Target, a bacterial DUF4160 domain-containing protein: MTHPQPGLEEDDLFLMANLSPARTGLPFVVWISPRGNAQHDIRVKVSRGPAAHNFVTVALRPLRVIGGELSAQDLELLRRWVELNWDVLRGYWDGSIQYTEDAIAQLRSIA

Starting design, an 80-residue minibinder: LSEEKMEDLIMIVGEAIGVPGTVIAKKEGKYIIFTVIARKGPIIHNKSYKIKFDDNYKILDVELISDHKIVIKVKILREN

Computed backbone of the complex, before any changes:
């Protein structure tokens, strides 16, 4: 597979959108992003508080915690939300849903 | 800075400012500029901050460096 030559090693621009508990029905904040220049597959970030030790990185394909820690109960709640919203989450990551507000408008709550 | 570190900083800033929305981080020389884009009804607020952190990533200082309002287009519902 031919890889296009990137610019410099450092990516200058990063974008993430937060999704509050009121929007998702989850007991923590979820952050989503488009793929951008990421070399990995779709992930979300989870925040249980404002300090970095509360941050969790969760790969979605397949669903697994890859940084930080979530309880089994919280991971199961996240799994349900991801399954409910998979087409939207994948579309936003892949770029078929181009605008962040369009992705957010289509996401459903598990509450 | 790595992708993961930048994502952590975005989350710290977004949660500290307390505005639900999009956070964009861009490195500008020796500083990182955080732009928070938040929707309040039909208006998008676009605010950029220069932020200082201590060695433990605790926010030491927040400087608002620009503040813009952008009226968003209302999405038209289809007739069907």
């Amino acid at each position: 597979m031919t890889h296009p030559q990137p610019g410099l090693e450092e990516d200058d621009l990063f974008l993430m959108a937060n999704l509050s508990p009121a929007r998702t029905g989850l007991p923590f904040v979820v952050w989503i992003s488009p793929r951008g220049n990421a070399q990995h597959d779709i992930r979300v970030k989870v925040s249980r508080g404002p300090a970095a030790h509360n941050f969790v990185t969760v790969a979605l394909r397949p669903l697994r915690v890859i940084g930080g820690e979530l309880s089994a109960q919280d991971l199961e709640l996240l799994r349900r939300w991801v399954e409910l919203n998979w087409d939207v989450l994948r579309g936003y990551w892949d770029g078929s849903i181009q605008y962040t507000e369009d992705a957010i408008a289509q996401l459903r709550s598990i509450a | 800075l790595s992708e993961e570190k930048m994502e952590d900083l975005i989350m710290i800033v977004g949660e500290a400012i307390g505005v639900p929305g999009t956070v964009i981080a861009k490195k500008e020389g020796k500083y990182i500029i955080f732009t928070v884009i938040a929707r309040k009804g039909p208006i998008i607020h676009n605010k950029s901050y220069k932020i200082k952190f201590d060695d433990n990533y605790k926010i030491l200082d927040v400087e608002l460096i620009s503040d813009h309002k952008i009226v968003i287009k209302v999405k038209i519902l289809r007739e069907n």

The site centred on a target strand running from L13 to N18. The binder's first strand paired with it, backbone to backbone, while the binder's first helix covered target F14, M16, W31 and F55 and formed salt bridges with target K45. All structures and outcomes here are computational predictions, and none came from an assay. Mutations always refer to the binder, and each design was made from and compared with the reference, the best design up to then.

## Design 1

E3S, G21Y and V23Y changed a helix residue touching target F14 and H40 and two strand residues paired with target N18 and M16. The modelled interface deteriorated. Both tyrosines kept their backbone pairing, but S3 lost H40 and binder I10 lost target W31, possibly displaced by the bulky Y23.

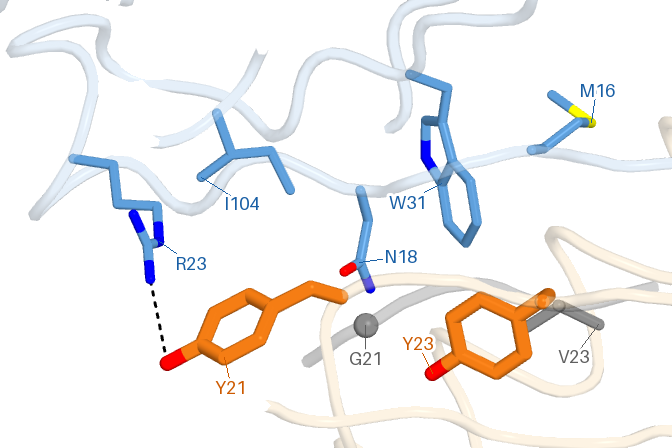
V23Y and G21Y near target M16, N18 and W31, with old side chains gray, new ones orange and target residues blue. These views use one predicted model apiece and draw its polar contacts as dashes; the text counts only contacts that most of the models share.

## Design 2

I10V and V23A shortened two side chains lying against target W31, while K75T lay outside the interface. Binding was predicted to weaken sharply, with no reliable pose. The smaller side chains may have left the hydrophobic centre underfilled.

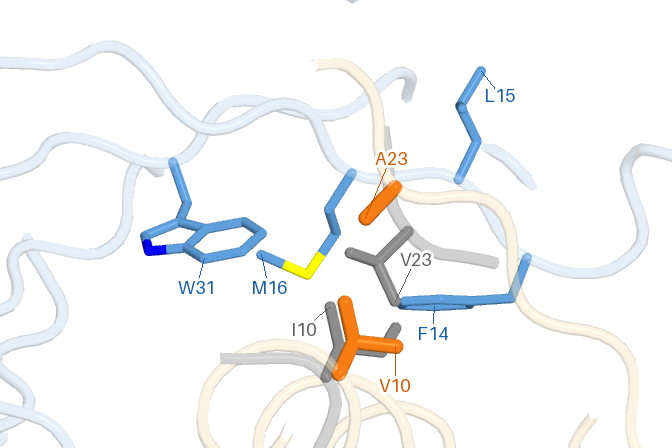
I10V and V23A near target F14, M16 and W31.

## Design 3

D8L replaced a salt-bridge partner of target K45, and I10A trimmed the residue covering target F14, M16 and W31. Expected affinity fell steeply, and the binder could not be placed with confidence. Loss of either the charge or the nonpolar bulk could explain it.

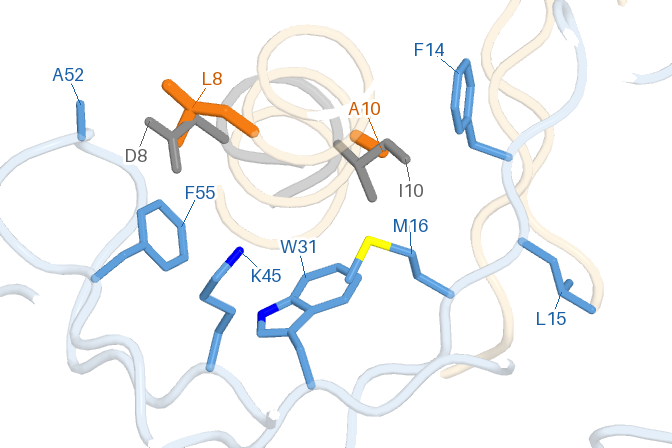
I10A and D8L near target M16, W31, K45 and F55.

## Design 4

E3I, I24L and K27E altered residues contacting target F14 and H40, L13 and L15, and D12, respectively. They were predicted to weaken binding. L24 added target P6, but I3 lost H40 and E27 lost the backbone hydrogen bond to D12, suggesting that the strand pairing had frayed.

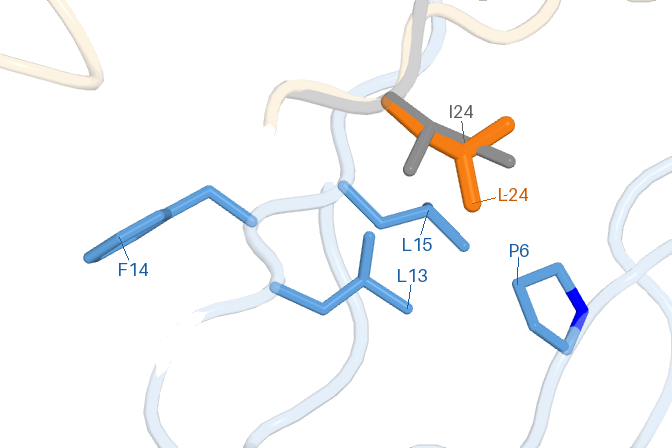
I24L near target P6, L13 and L15.

## Design 5

T22A and V23D changed strand residues resting on target L15 and W31, and R39K changed the partner of target E101. The modelled interface deteriorated severely, leaving no dependable pose. Burying a carboxylate beside W31 was a likely cost, since it would shed water without an obvious countercharge.

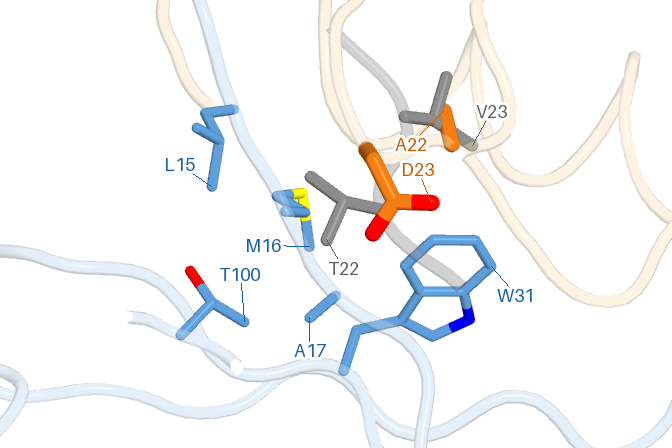
V23D and T22A, overlaid on the reference pose, near target L15, M16 and W31.

## Design 6

E4D, P20D and K40E affected peripheral positions: E4 grazed target K45 and T57, P20 grazed target N18, and K40 had no regular partner. The mutations were expected to enhance affinity, and this design became the reference. In a shifted pose, D4 formed salt bridges with target R43 and K45, and D20 with target R23. Binder E3 and E7 also reached R43, though D8 lost its bridge to K45. A better match to these basic residues probably helped.

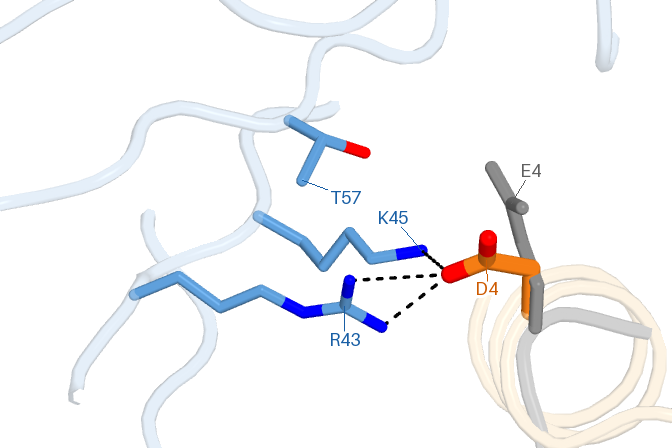
E4D near target R43, K45 and T57.

## Design 7

E3L and M6F changed two helix residues on target F14, with E3 also bonded to target H40 and R43. The modelled interface improved greatly, and both were carried forward. L3 traded its polar bonds for contact with target A38, and both new residues stayed on F14. Better nonpolar cover of that ring may explain the gain, though neither mutation was made alone.

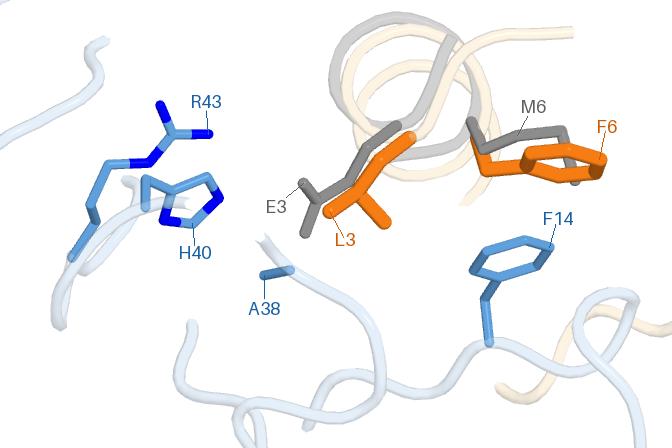
E3L and M6F near target F14, A38 and H40.

## Design 8

E15K replaced the hydrogen-bond partner of target S47, while V23L and I24V reshaped strand residues on target W31 and on L13 and L15. Predicted binding weakened drastically, and no credible pose emerged. Lysine may suit this already basic face poorly, or leucine may not fit the space valine filled.

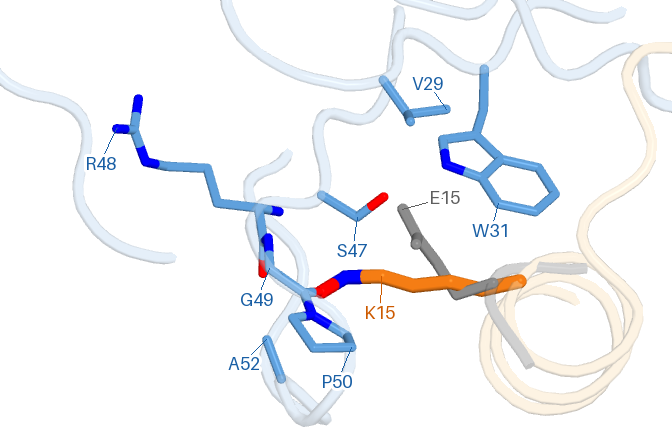
E15K near target W31, S47, R48 and P50.

## Design 9

F6M restored methionine against target F14, E15D shortened the residue touching target S47, G49 and P50, and P42E changed a loop position with no steady contact. The set was predicted to strengthen binding and became the reference. D15 kept the S47 hydrogen bond, E42 came just within reach of target R23, and binder D20 formed a salt bridge with that arginine. More acid around R23 may have helped, and F6 was evidently dispensable.

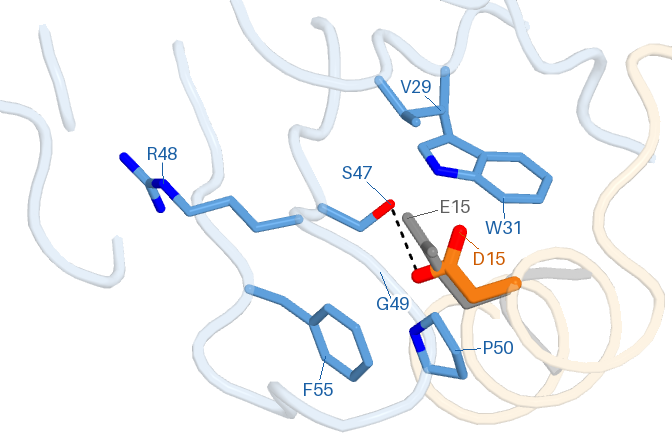
E15D near target S47, G49 and P50.

## Design 10

D4E lengthened the partner of target R43 and K45, and D20P removed an acid bonded to target S20 and R23. Expected affinity was about the same, so the reference stayed. E4 held only K45, and P20 merely brushed N18 and S20, suggesting that the lost polar bonds were not essential.

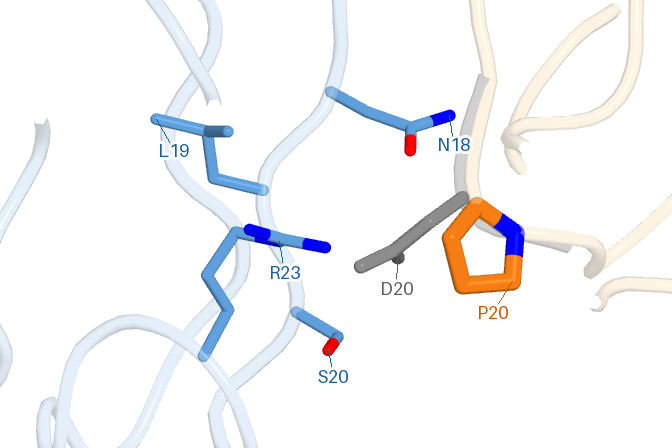
D20P near target N18, S20 and R23.

## Design 11

D20E extended the acid at target S20 and R23, alongside I37T and K69Y, both without steady target contacts. The modelled interface deteriorated markedly. E20 retained its bonds, although binder L3 lost target A38 and binder R39 lost target N18. The contacts did not clearly explain so large a drop.

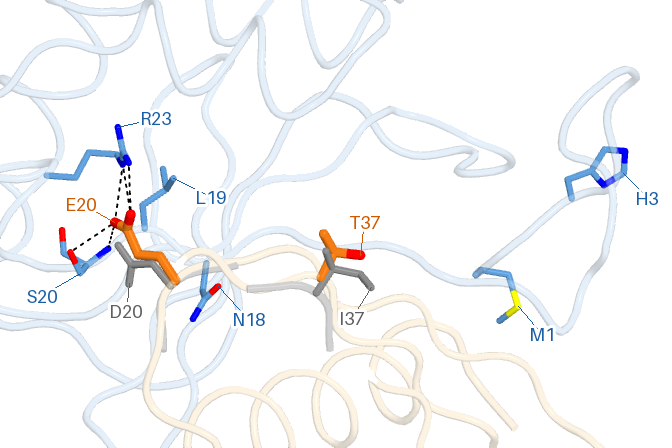
D20E and I37T, shown with target L19, S20 and R23.

## Design 12

L3I, E7I and D15E changed helix residues contacting target F14 and A38, M16, R43 and K45, and the region of S47, respectively. These were expected to reduce affinity. E15 still bonded to S47, but I3 lost A38, and both I7 and binder D4 lacked salt bridges to R43 and K45. Leaving that basic pair without these acids was a plausible cause.

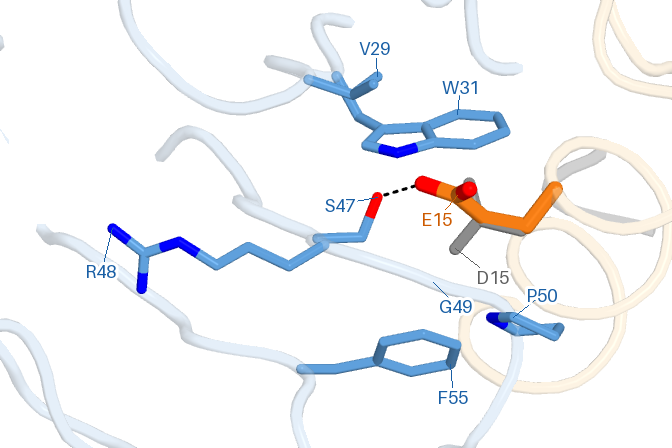
D15E near target S47, G49 and P50.

## Design 13

L3M and I24V changed residues on target F14 and A38 and on P4 and L15, while G14A added a methyl where the helix skimmed target W31. Predicted binding weakened. M3 added H40, V24 exchanged P4 for L13, and A14 pressed against W31. Binder V23 lost W31 and D15 lost its bond to target S47, so the methyl may have crowded them.

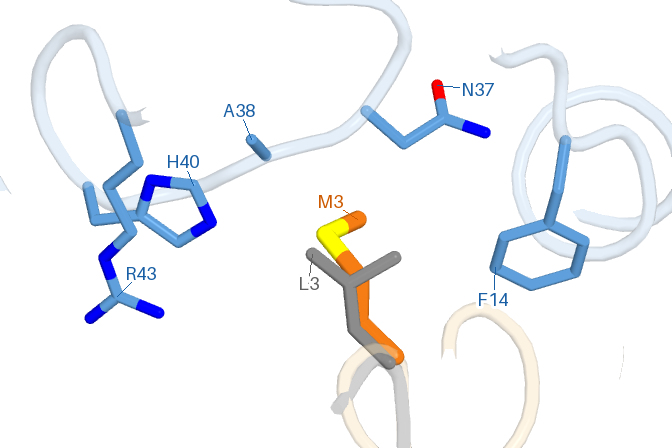
L3M near target F14, A38 and H40.

## Design 14

I12N, G21N and K26W replaced residues at target H53 and F55, N18, and L13, respectively. A large reduction in affinity was expected. N21 and W26 kept their predecessors' contacts, but N12 lost H53 and binder D4 lost target K45. A polar group against F55, or backbone strain from replacing glycine, may have been responsible.

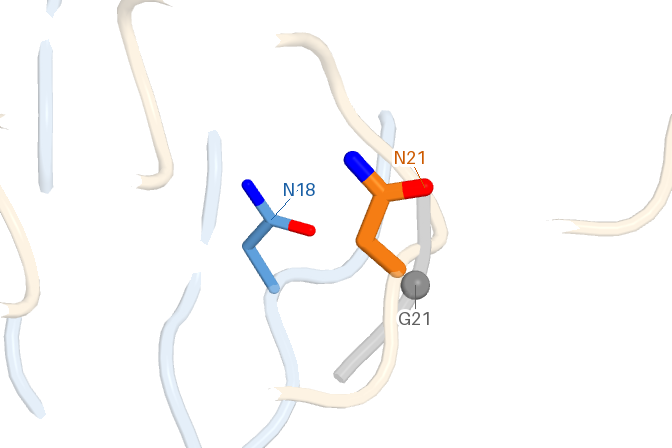
G21N near target N18.

## Design 15

E7D shortened the acid lying on target M16 and bridging R43 and K45, and E42H changed a residue at the fringe of target R23. The modelled interface was essentially unchanged in quality. D7 kept M16 and K45 but not R43, and binder D20 lost its bridge to R23. Neither lost bridge appeared critical.

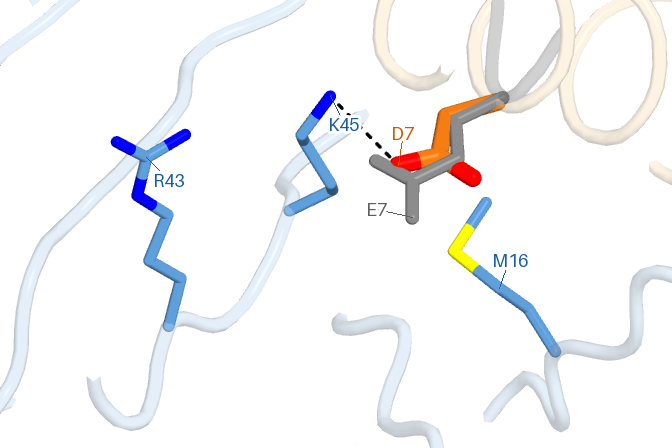
E7D near target M16, R43 and K45.

## Design 16

D15G removed the side chain bonded to target S47, while V19A and T22F changed residues touching target N18 and L15. Binding was predicted to weaken substantially. A19 kept its backbone bond, and F22 added target A17, T100 and E101. However, G15 lost S47, G49 and P50, and binder V23 lost target W31, which probably outweighed the added surface.

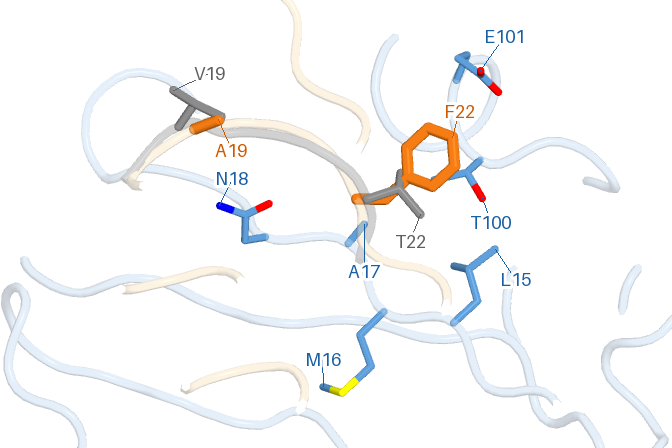
T22F and V19A near target L15, N18, T100 and E101.

## Design 17

I24H changed the residue on target P4 and L15, and R39K the one touching target N18, R23 and I104. Expected affinity barely moved. H24 kept only L15, while K39 lost the N18 hydrogen bond and remained beside the like-charged R23. Both positions seemed tolerant.

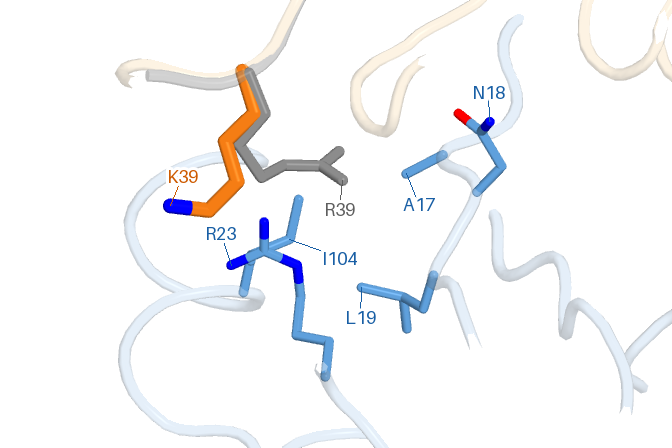
R39K near target N18, R23 and I104.

## Design 18

I24V trimmed the contact with target P4 and L15, and R39E reversed the charge beside target R23. Predicted binding again held level. V24 lay on L13 and L15, E39 touched only I104, and binder E42 bridged to R23. Relief from repulsion may have been offset by the arginine's lost contacts.

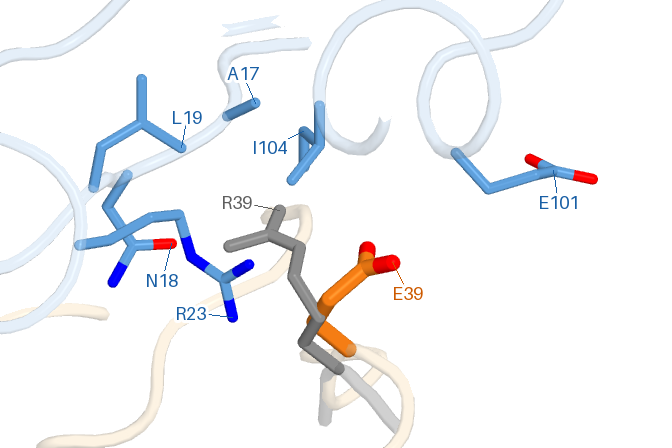
R39E near target R23, E101 and I104.

## Design 19

L3E, D15M and D20P replaced residues at target F14 and A38, S47, and S20 and R23, respectively. The modelled interface neither improved nor deteriorated appreciably. E3 regained H40 and R43, and P20 gave up its polar bonds. M15 spread across target V29, W31, S47, G49 and P50, nonpolar packing that may have offset losses elsewhere.

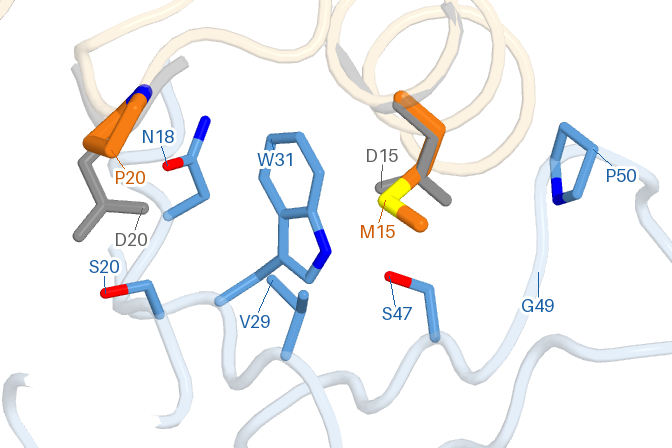
D15M and D20P near target S20, V29, W31 and S47.

## What the predictions favored

Design 9 was the best overall, with a confidently modelled interface and much stronger predicted binding than the start. It carried E3L, E4D, E15D, P20D, K40E and P42E.

Final sequence: LSLDKMEDLIMIVGDAIGVDGTVIAKKEGKYIIFTVIAREGEIIHNKSYKIKFDDNYKILDVELISDHKIVIKVKILREN

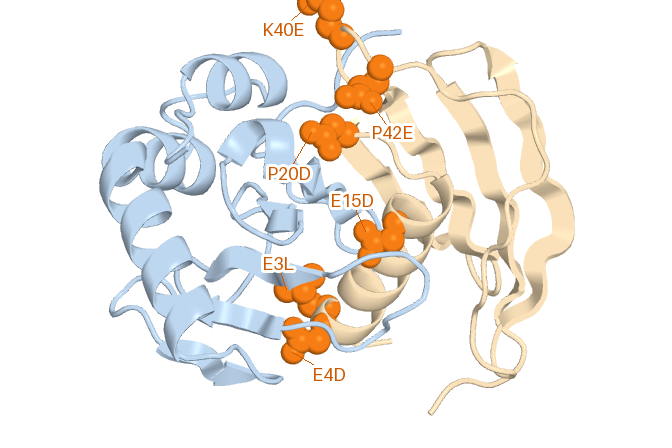
The final complex, with the target pale blue, the binder pale orange and side chains differing from the start as orange spheres.

Mutations always came in groups, so preferences at single positions remain inferences. The predictions favored a binder strand paired with target D12, F14, M16 and N18, beside a hydrophobic centre in which binder I10, M11 and V23 covered W31 and its neighbours. They also favored keeping binder I12 against target F55 and glycine at binder positions 14 and 21.

Around that centre, the preferred binder had L3 and M6 on target F14, and acids at positions 4 and 7 facing target R43 and K45. Position 15 suited aspartate bonded to target S47 and tolerated methionine. Binder positions 24, 39 and 42 were permissive, and position 20 accepted aspartate or proline.

The changes to avoid, each seen only in designs predicted to bind more weakly, were shrinking binder I10, replacing V23, T22 or either glycine, making position 12 polar, removing the acid at 7, and placing lysine or glycine at 15.